# Designing a minibinder against an OmpA-like transmembrane domain

The target is an OmpA-like transmembrane domain protein from Gammaproteobacteria.

Target sequence: MKKTLLATSILMSSASFAGMYLGASAGVAEADQSFLDNSHSFSVTAGYELNDNFALELAYVDLGDMDDNIGAGLTVNIDGLLFSAVGKVPVTQSIDLFAKVGLFAWDARADRDAFGTVLKDDGADAAFGVGASVDVTPNFGLYAQFQQFDIDDDEVQNYSLGAQYMF

Starting binder sequence: DEELEEIIKLLFEILAEAAKNKSKKYAYYVFAAFLKIFAAAITKPPEEVLKITKEELKEVLKKQ

Structure prediction before any mutation:
Amino acid sequence: MKKTLLATSILMSSASFAGMYLGASAGVAEADQSFLDNSHSFSVTAGYELNDNFALELAYVDLGDMDDNIGAGLTVNIDGLLFSAVGKVPVTQSIDLFAKVGLFAWDARADRDAFGTVLKDDGADAAFGVGASVDVTPNFGLYAQFQQFDIDDDEVQNYSLGAQYMF
Amino acid sequence: DEELEEIIKLLFEILAEAAKNKSKKYAYYVFAAFLKIFAAAITKPPEEVLKITKEELKEVLKKQ
């Protein structure tokens, strides 16, 4: 009985979120097409550190509504799931540089004023990112990043700031 | 150490295959694998999580 209780306690206490982190970011997304204006983006991210220099991330990314600037009544929205491998390099005790490569499984739609959605598309394409993070405490950090998402034959750049909790 | 190197190789193979494929169906297999890995990370020791990660990524590559 005591050995069973000890094993249960060890398993329960070793069941931990160590190496895991959750984050959220907000930013500005910019399409390559000059007839589209910038949008406000946001993301939520879950990550797991496989070691001090390498992590896996799963994120939902909404690149926002990109309105046209030519009077066509067009709005393009893109969102999706981002799976990333993340490399991290410390530059100080509290600051890391990072790079990400991943797969963005996206949905895009184009809306036209009173007509509603006039085009839908989906796909999966590469994405990458680079940035820096700072640990404000051992469990809380801030980051800035640049990302590029391939959306079929087009590209969207995203510049974002975020916060993350490291369990 | 050997587990992590294998995991990194599997991830690059998956990304390379996904770049050819462009299908969300393949991406959903990656999604399922990541969910299983994250669930394992909550309940299992880190060494076992590495083994599970490797196994799940190998299964993704079989889905092509």

Every structure and outcome described here was computed, and none comes from a binding measurement.

## 1. F34M

F34M, in the binder's second helix, was predicted to stabilize the complex and became the current lead. Methionine kept the phenylalanine's contacts with target L56, E57 and F83, while binder L11 gained target F83 and binder I42 gained target M20. A flexible chain may have let the helices settle better than a rigid ring did.

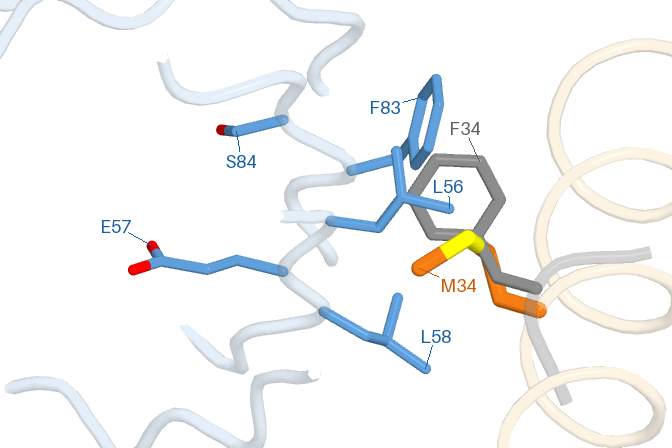
F34M near target L56, E57 and F83, with the old side chain gray, the new one orange and target residues blue. Only one of the repeated predictions is pictured each time, with dashes for its possible hydrogen bonds; the text follows the consensus of the predictions, so the two can differ.

## 2. A41T

With A41T, also in helix 2, the candidate ranked far lower. The alanine had rested against target Y48, and the threonine version could not be placed reliably. Threonine is larger, more polar and branched at its beta carbon, any of which could disturb a close helical contact.

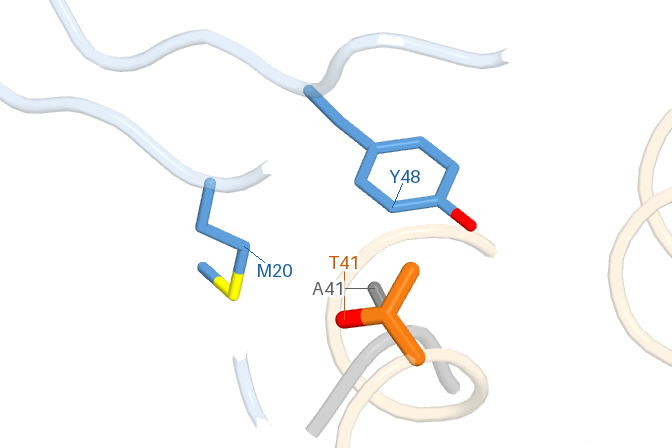
A41T with target M20 and Y48.

## 3. M34I and L50I

Together, M34I in helix 2 and L50I in helix 3 were predicted to be severely damaging. Binder M34 had touched target L56, E57 and F83, and binder L50 had met the target's own L50. No dependable binding arrangement emerged. Both changes added beta branching, which helices tend to disfavor, but their effects could not be separated.

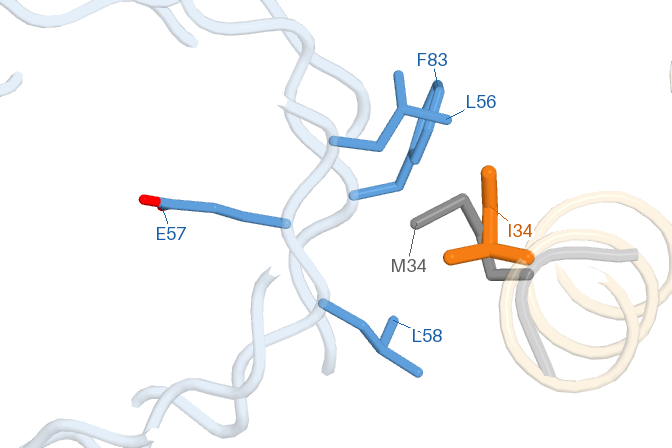
M34I near target L56, E57, L58 and F83, with the candidate laid onto the earlier design's pose.

## 4. K22M

K22M, in the loop between the first two helices, was expected to reduce affinity sharply. Lysine had formed a salt bridge with target D125 and a backbone-to-backbone hydrogen bond with target A124. The candidate's position on the target became uncertain. Methionine can make the same backbone bond but carries no charge, so the missing salt bridge was the likelier cause.

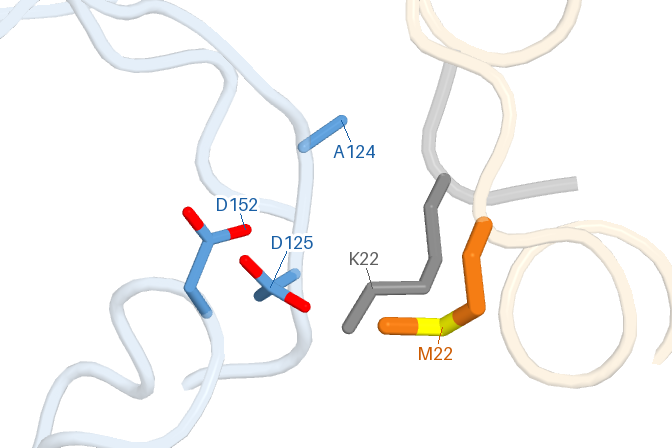
K22M with target A124, D125 and D152.

## 5. S23I

The neighboring loop change S23I underperformed badly in silico. Serine had only grazed target A124, so lost contact hardly explained why the model found no convincing complex. A bulky hydrophobic residue may have distorted the loop that presented binder K22.

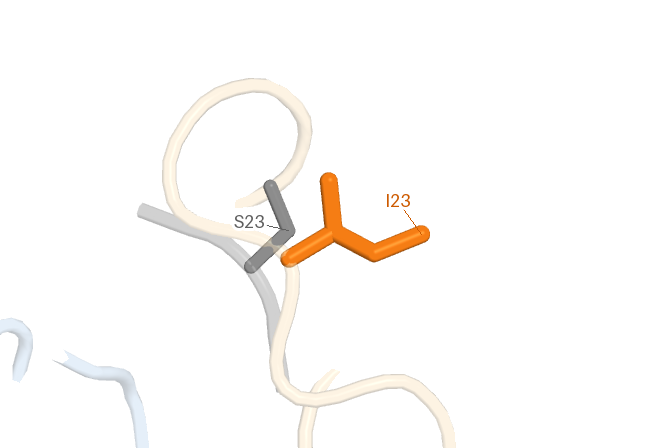
S23I, with no target residue close enough to be drawn.

## 6. L4F

Near the start of helix 1, L4F ranked lower than the current lead. Phenylalanine retained the leucine's contacts with target L50 and F54 and added N51, but binder L11 lost target F83. The larger ring may have shifted the helix, gaining locally at a cost farther along.

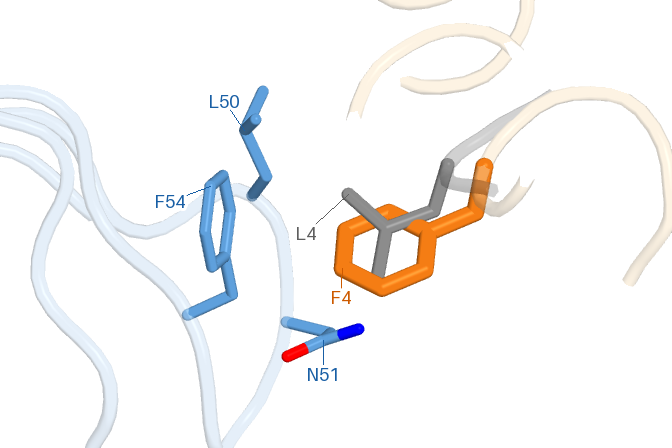
L4F with target L50, N51 and F54.

## 7. L15K

L15K, farther along helix 1, was predicted to destabilize the complex greatly. Leucine had lain against target V101 and G102, whereas the lysine candidate had no trustworthy placement. That patch offered no acidic partner, so burying a charge there was probably costly.

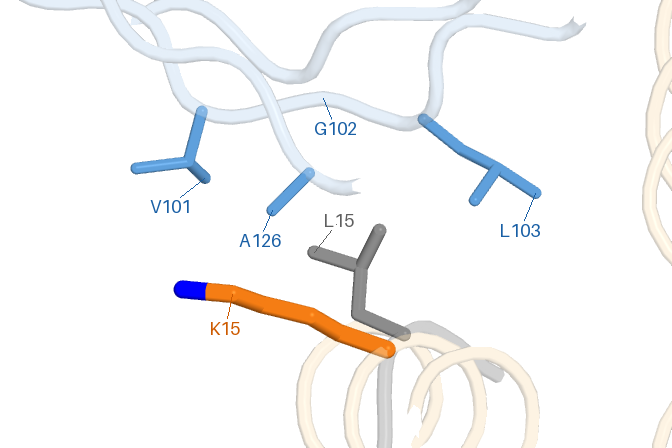
L15K with target V101, G102, L103 and A126.

## 8. I42M

At the end of helix 2, I42M was expected to enhance affinity and was carried forward. Isoleucine had touched target M20, and methionine reached both M20 and F17. Its longer, unbranched chain plausibly covered this hydrophobic edge better.

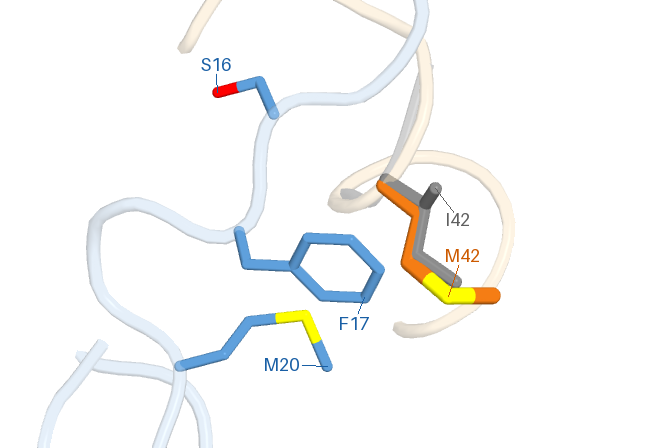
I42M with target S16, F17 and M20.

## 9. F38M and L57Y

The candidate combining F38M in helix 2 with L57Y in helix 3 outperformed the current lead in silico and replaced it. Binder residue 38 kept target G47 and Y48 but exchanged A46 and L58 for L56 and F83. Binder residue 57 had no consistent target contact before or after.

Elsewhere, binder F12, Y28 and F31 gained target A85, A105 and L103, respectively. Binder L11 lost target F83, and binder L15 lost target V101 and G102. This suggested broad repacking, though neither change was tested alone.

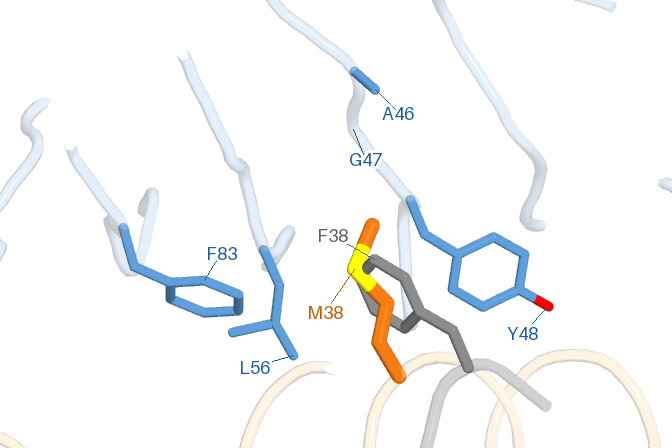
F38M near target G47, Y48, L56 and F83, with the old binder laid onto the new pose.

## 10. S23P

S23P, in the binder's loop, ranked far lower. Serine had again been only marginally in contact with target A124, yet the proline candidate could not be positioned with confidence. Proline restricts the backbone and lacks an amide hydrogen. Alongside S23I, this suggested that the loop's shape depended on a small, adaptable residue.

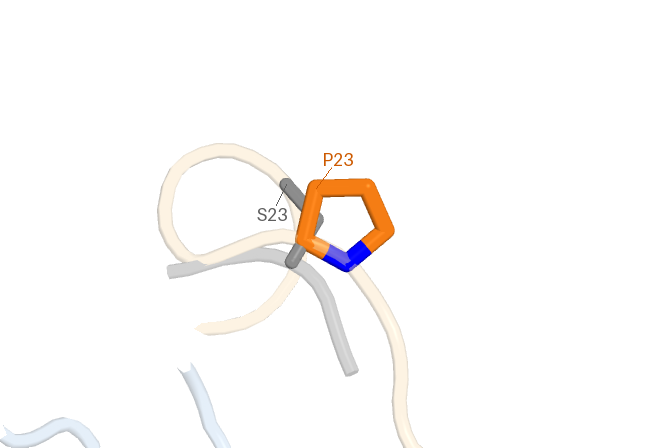
S23P, with no target residue near enough to appear.

## 11. A19G

A19G, late in helix 1, was expected to reduce affinity. Alanine had brushed target L103, A124 and A126, while glycine kept only the faint L103 contact. Binder L35 gained target F83, but removing the methyl group probably cost both packing and helix stability.

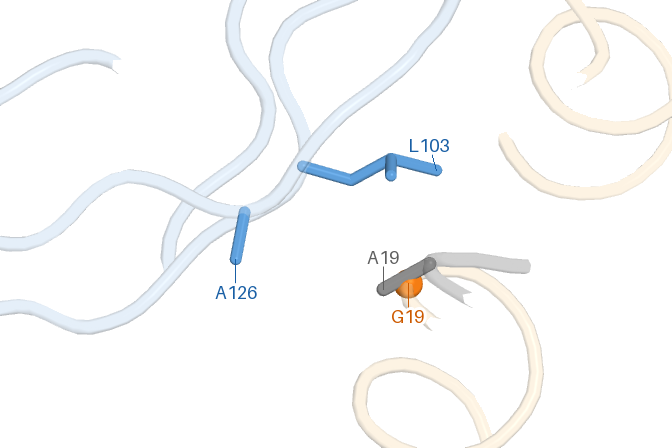
A19G with target L103 and A126.

## 12. L15F

In helix 1, L15F was predicted to be highly damaging. Leucine by then made only light contact with target F83, A85, V101 and L103, but phenylalanine left the binding arrangement unresolved. Given the lysine result, this position seemed to need both nonpolar character and moderate size.

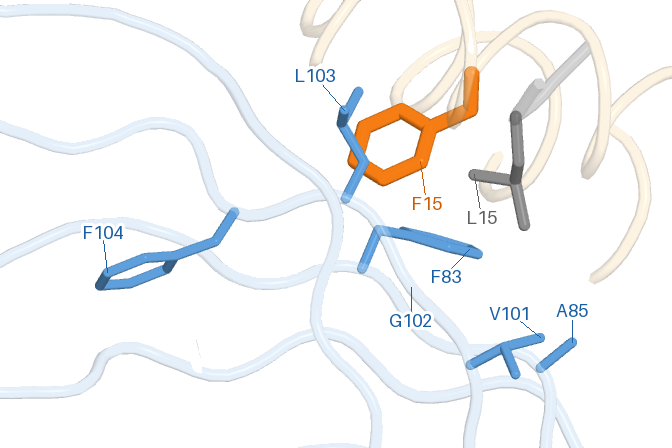
L15F near target F83, A85, V101 and L103, with the candidate laid onto the earlier design's pose.

## 13. L4I

L4I in helix 1 was predicted to be advantageous and became the current lead. Leucine had contacted target L50 and N51, whereas isoleucine contacted L50 and F54, trading a polar neighbor for an aromatic one. Binder I8 gained target L50 and binder A19 gained target A126, although binder L35 lost target L58. Compared with L4F, a compact aliphatic shape appeared to seat the helix better.

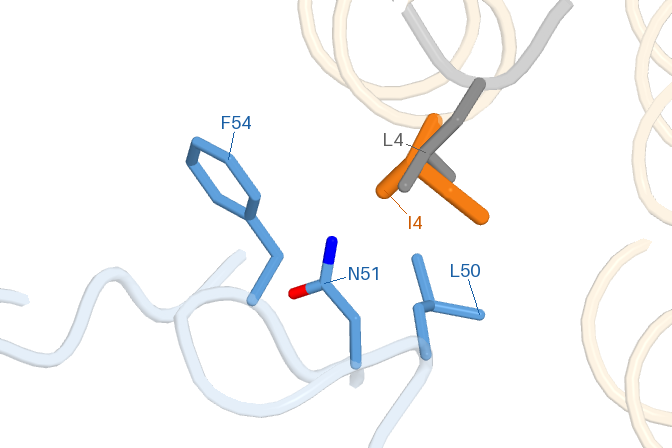
L4I with target L50, N51 and F54.

## 14. A18W and F31Y

Pairing A18W in helix 1 with F31Y in helix 2 gave a candidate that ranked far lower. Binder A18 had touched target L103, and binder F31 had covered target L81, F83, L103 and A105. No reliable complex was obtained. Tryptophan's bulk or tyrosine's hydroxyl could have disrupted this nonpolar patch, but neither could be singled out.

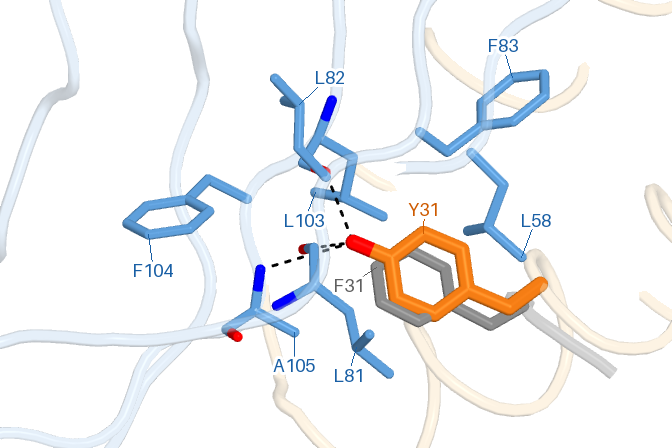
F31Y with target L81, F83, L103 and A105.

## 15. K24H

K24H, at the start of helix 2, was predicted to be tolerated, ranking about level with the current lead, which was retained. Histidine replaced the salt bridge to target D107 with a hydrogen bond, kept target D122 and G123, and added A105 and W106. Binder Y28 and L35 also gained target L81 and L58, respectively. The extra packing may simply have offset the lost charge pair.

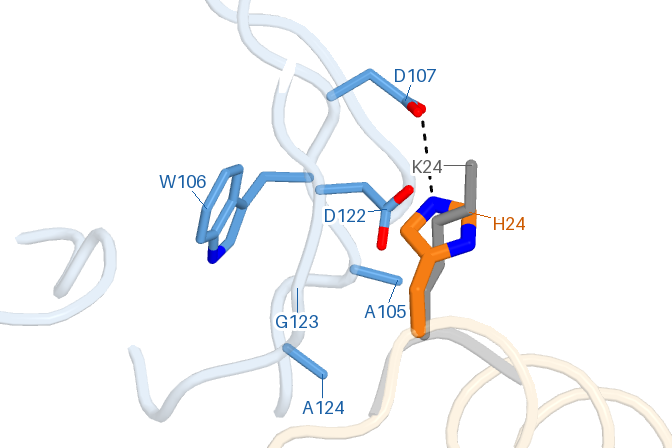
K24H with target A105, W106, D107, D122 and G123.

## 16. L11V

Shortening a helix 1 side chain with L11V was expected to enhance affinity, and the change was kept. Valine still met target L56, as leucine had. Binder L15 gained target F83, while binder F12 lost target A85. The smaller residue may have eased crowding, although the contacts alone did not explain the gain.

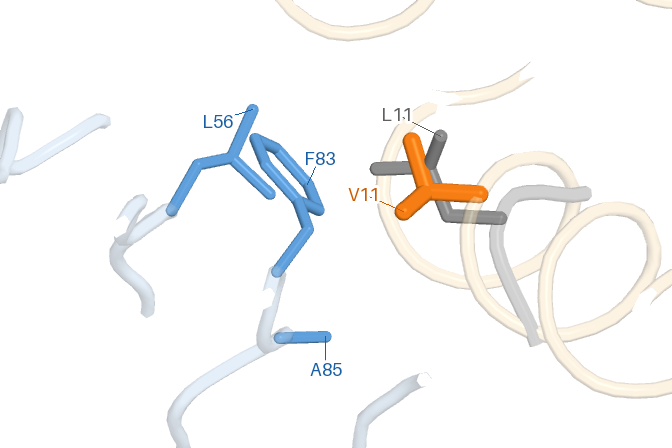
L11V with target L56, F83 and A85.

## 17. M34V

M34V in helix 2 underperformed in silico and was not adopted. Both residues touched target F83, and binder L35 gained that contact too, so no lost partner accounted for the decline. Valine may have filled the space less well or weakened the helix. With F34M and the paired M34I result, this was consistent with a preference for a long, flexible chain.

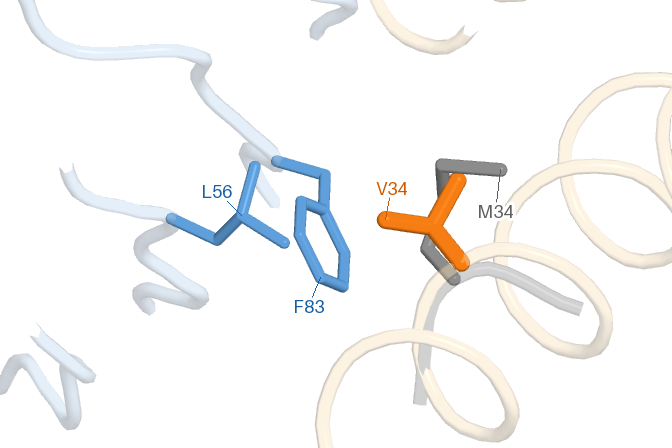
M34V with target L56 and F83.

## The final design

The best design was candidate 16, carrying L4I, L11V, F34M, F38M, I42M and L57Y. It ranked far higher than the starting binder, and its interface was predicted with confidence.

Final binder sequence: DEEIEEIIKLVFEILAEAAKNKSKKYAYYVFAAMLKIMAAAMTKPPEEVLKITKEEYKEVLKKQ

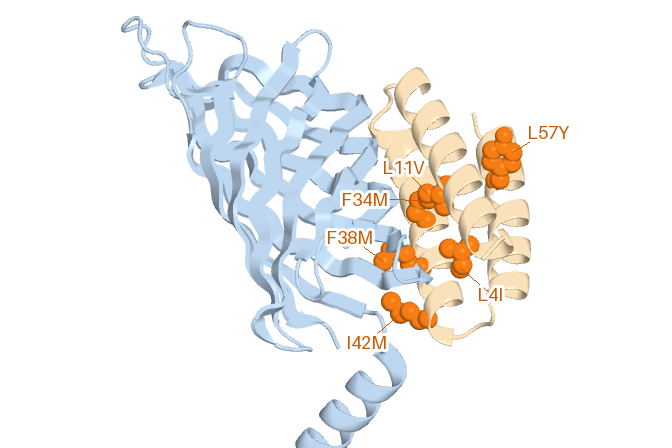
The whole final complex, with the target pale blue, the binder pale orange and side chains that differ from the start as orange spheres.

## What this target wants from a binder

The predictions favored a closely fitted hydrophobic surface across the target's strands. On binder helix 1, I4 and I8 covered target L50 and F54, V11 met target L56, and L15 lay against target F83 and L103. Compact aliphatic side chains did best at positions 4, 11 and 15. Alanines at 18 and 19 sat against target L103 and A126.

On binder helix 2, F31 spanned target L81, F83, L103 and A105. Methionine was favored at 34, against target F83, and at 42, which finally rested on target Y48. Binder M38 covered target G47, L56 and F83, though its benefit was never separated from L57Y. The small binder A41 sat against target Y48 and hydrogen-bonded to it through its backbone.

At the polar edge, the predictions favored binder K22 paired with target D125, a serine at 23, and either lysine or histidine at 24 facing target D107.

They disfavored phenylalanine at binder positions 4 and 15, lysine at 15, glycine at 19, loss of the charge at 22, isoleucine or proline at 23, valine at 34 and threonine at 41. The pairs M34I with L50I and A18W with F31Y were also strongly disfavored. Throughout, the fit of a side chain appeared to matter more than how many target residues it touched.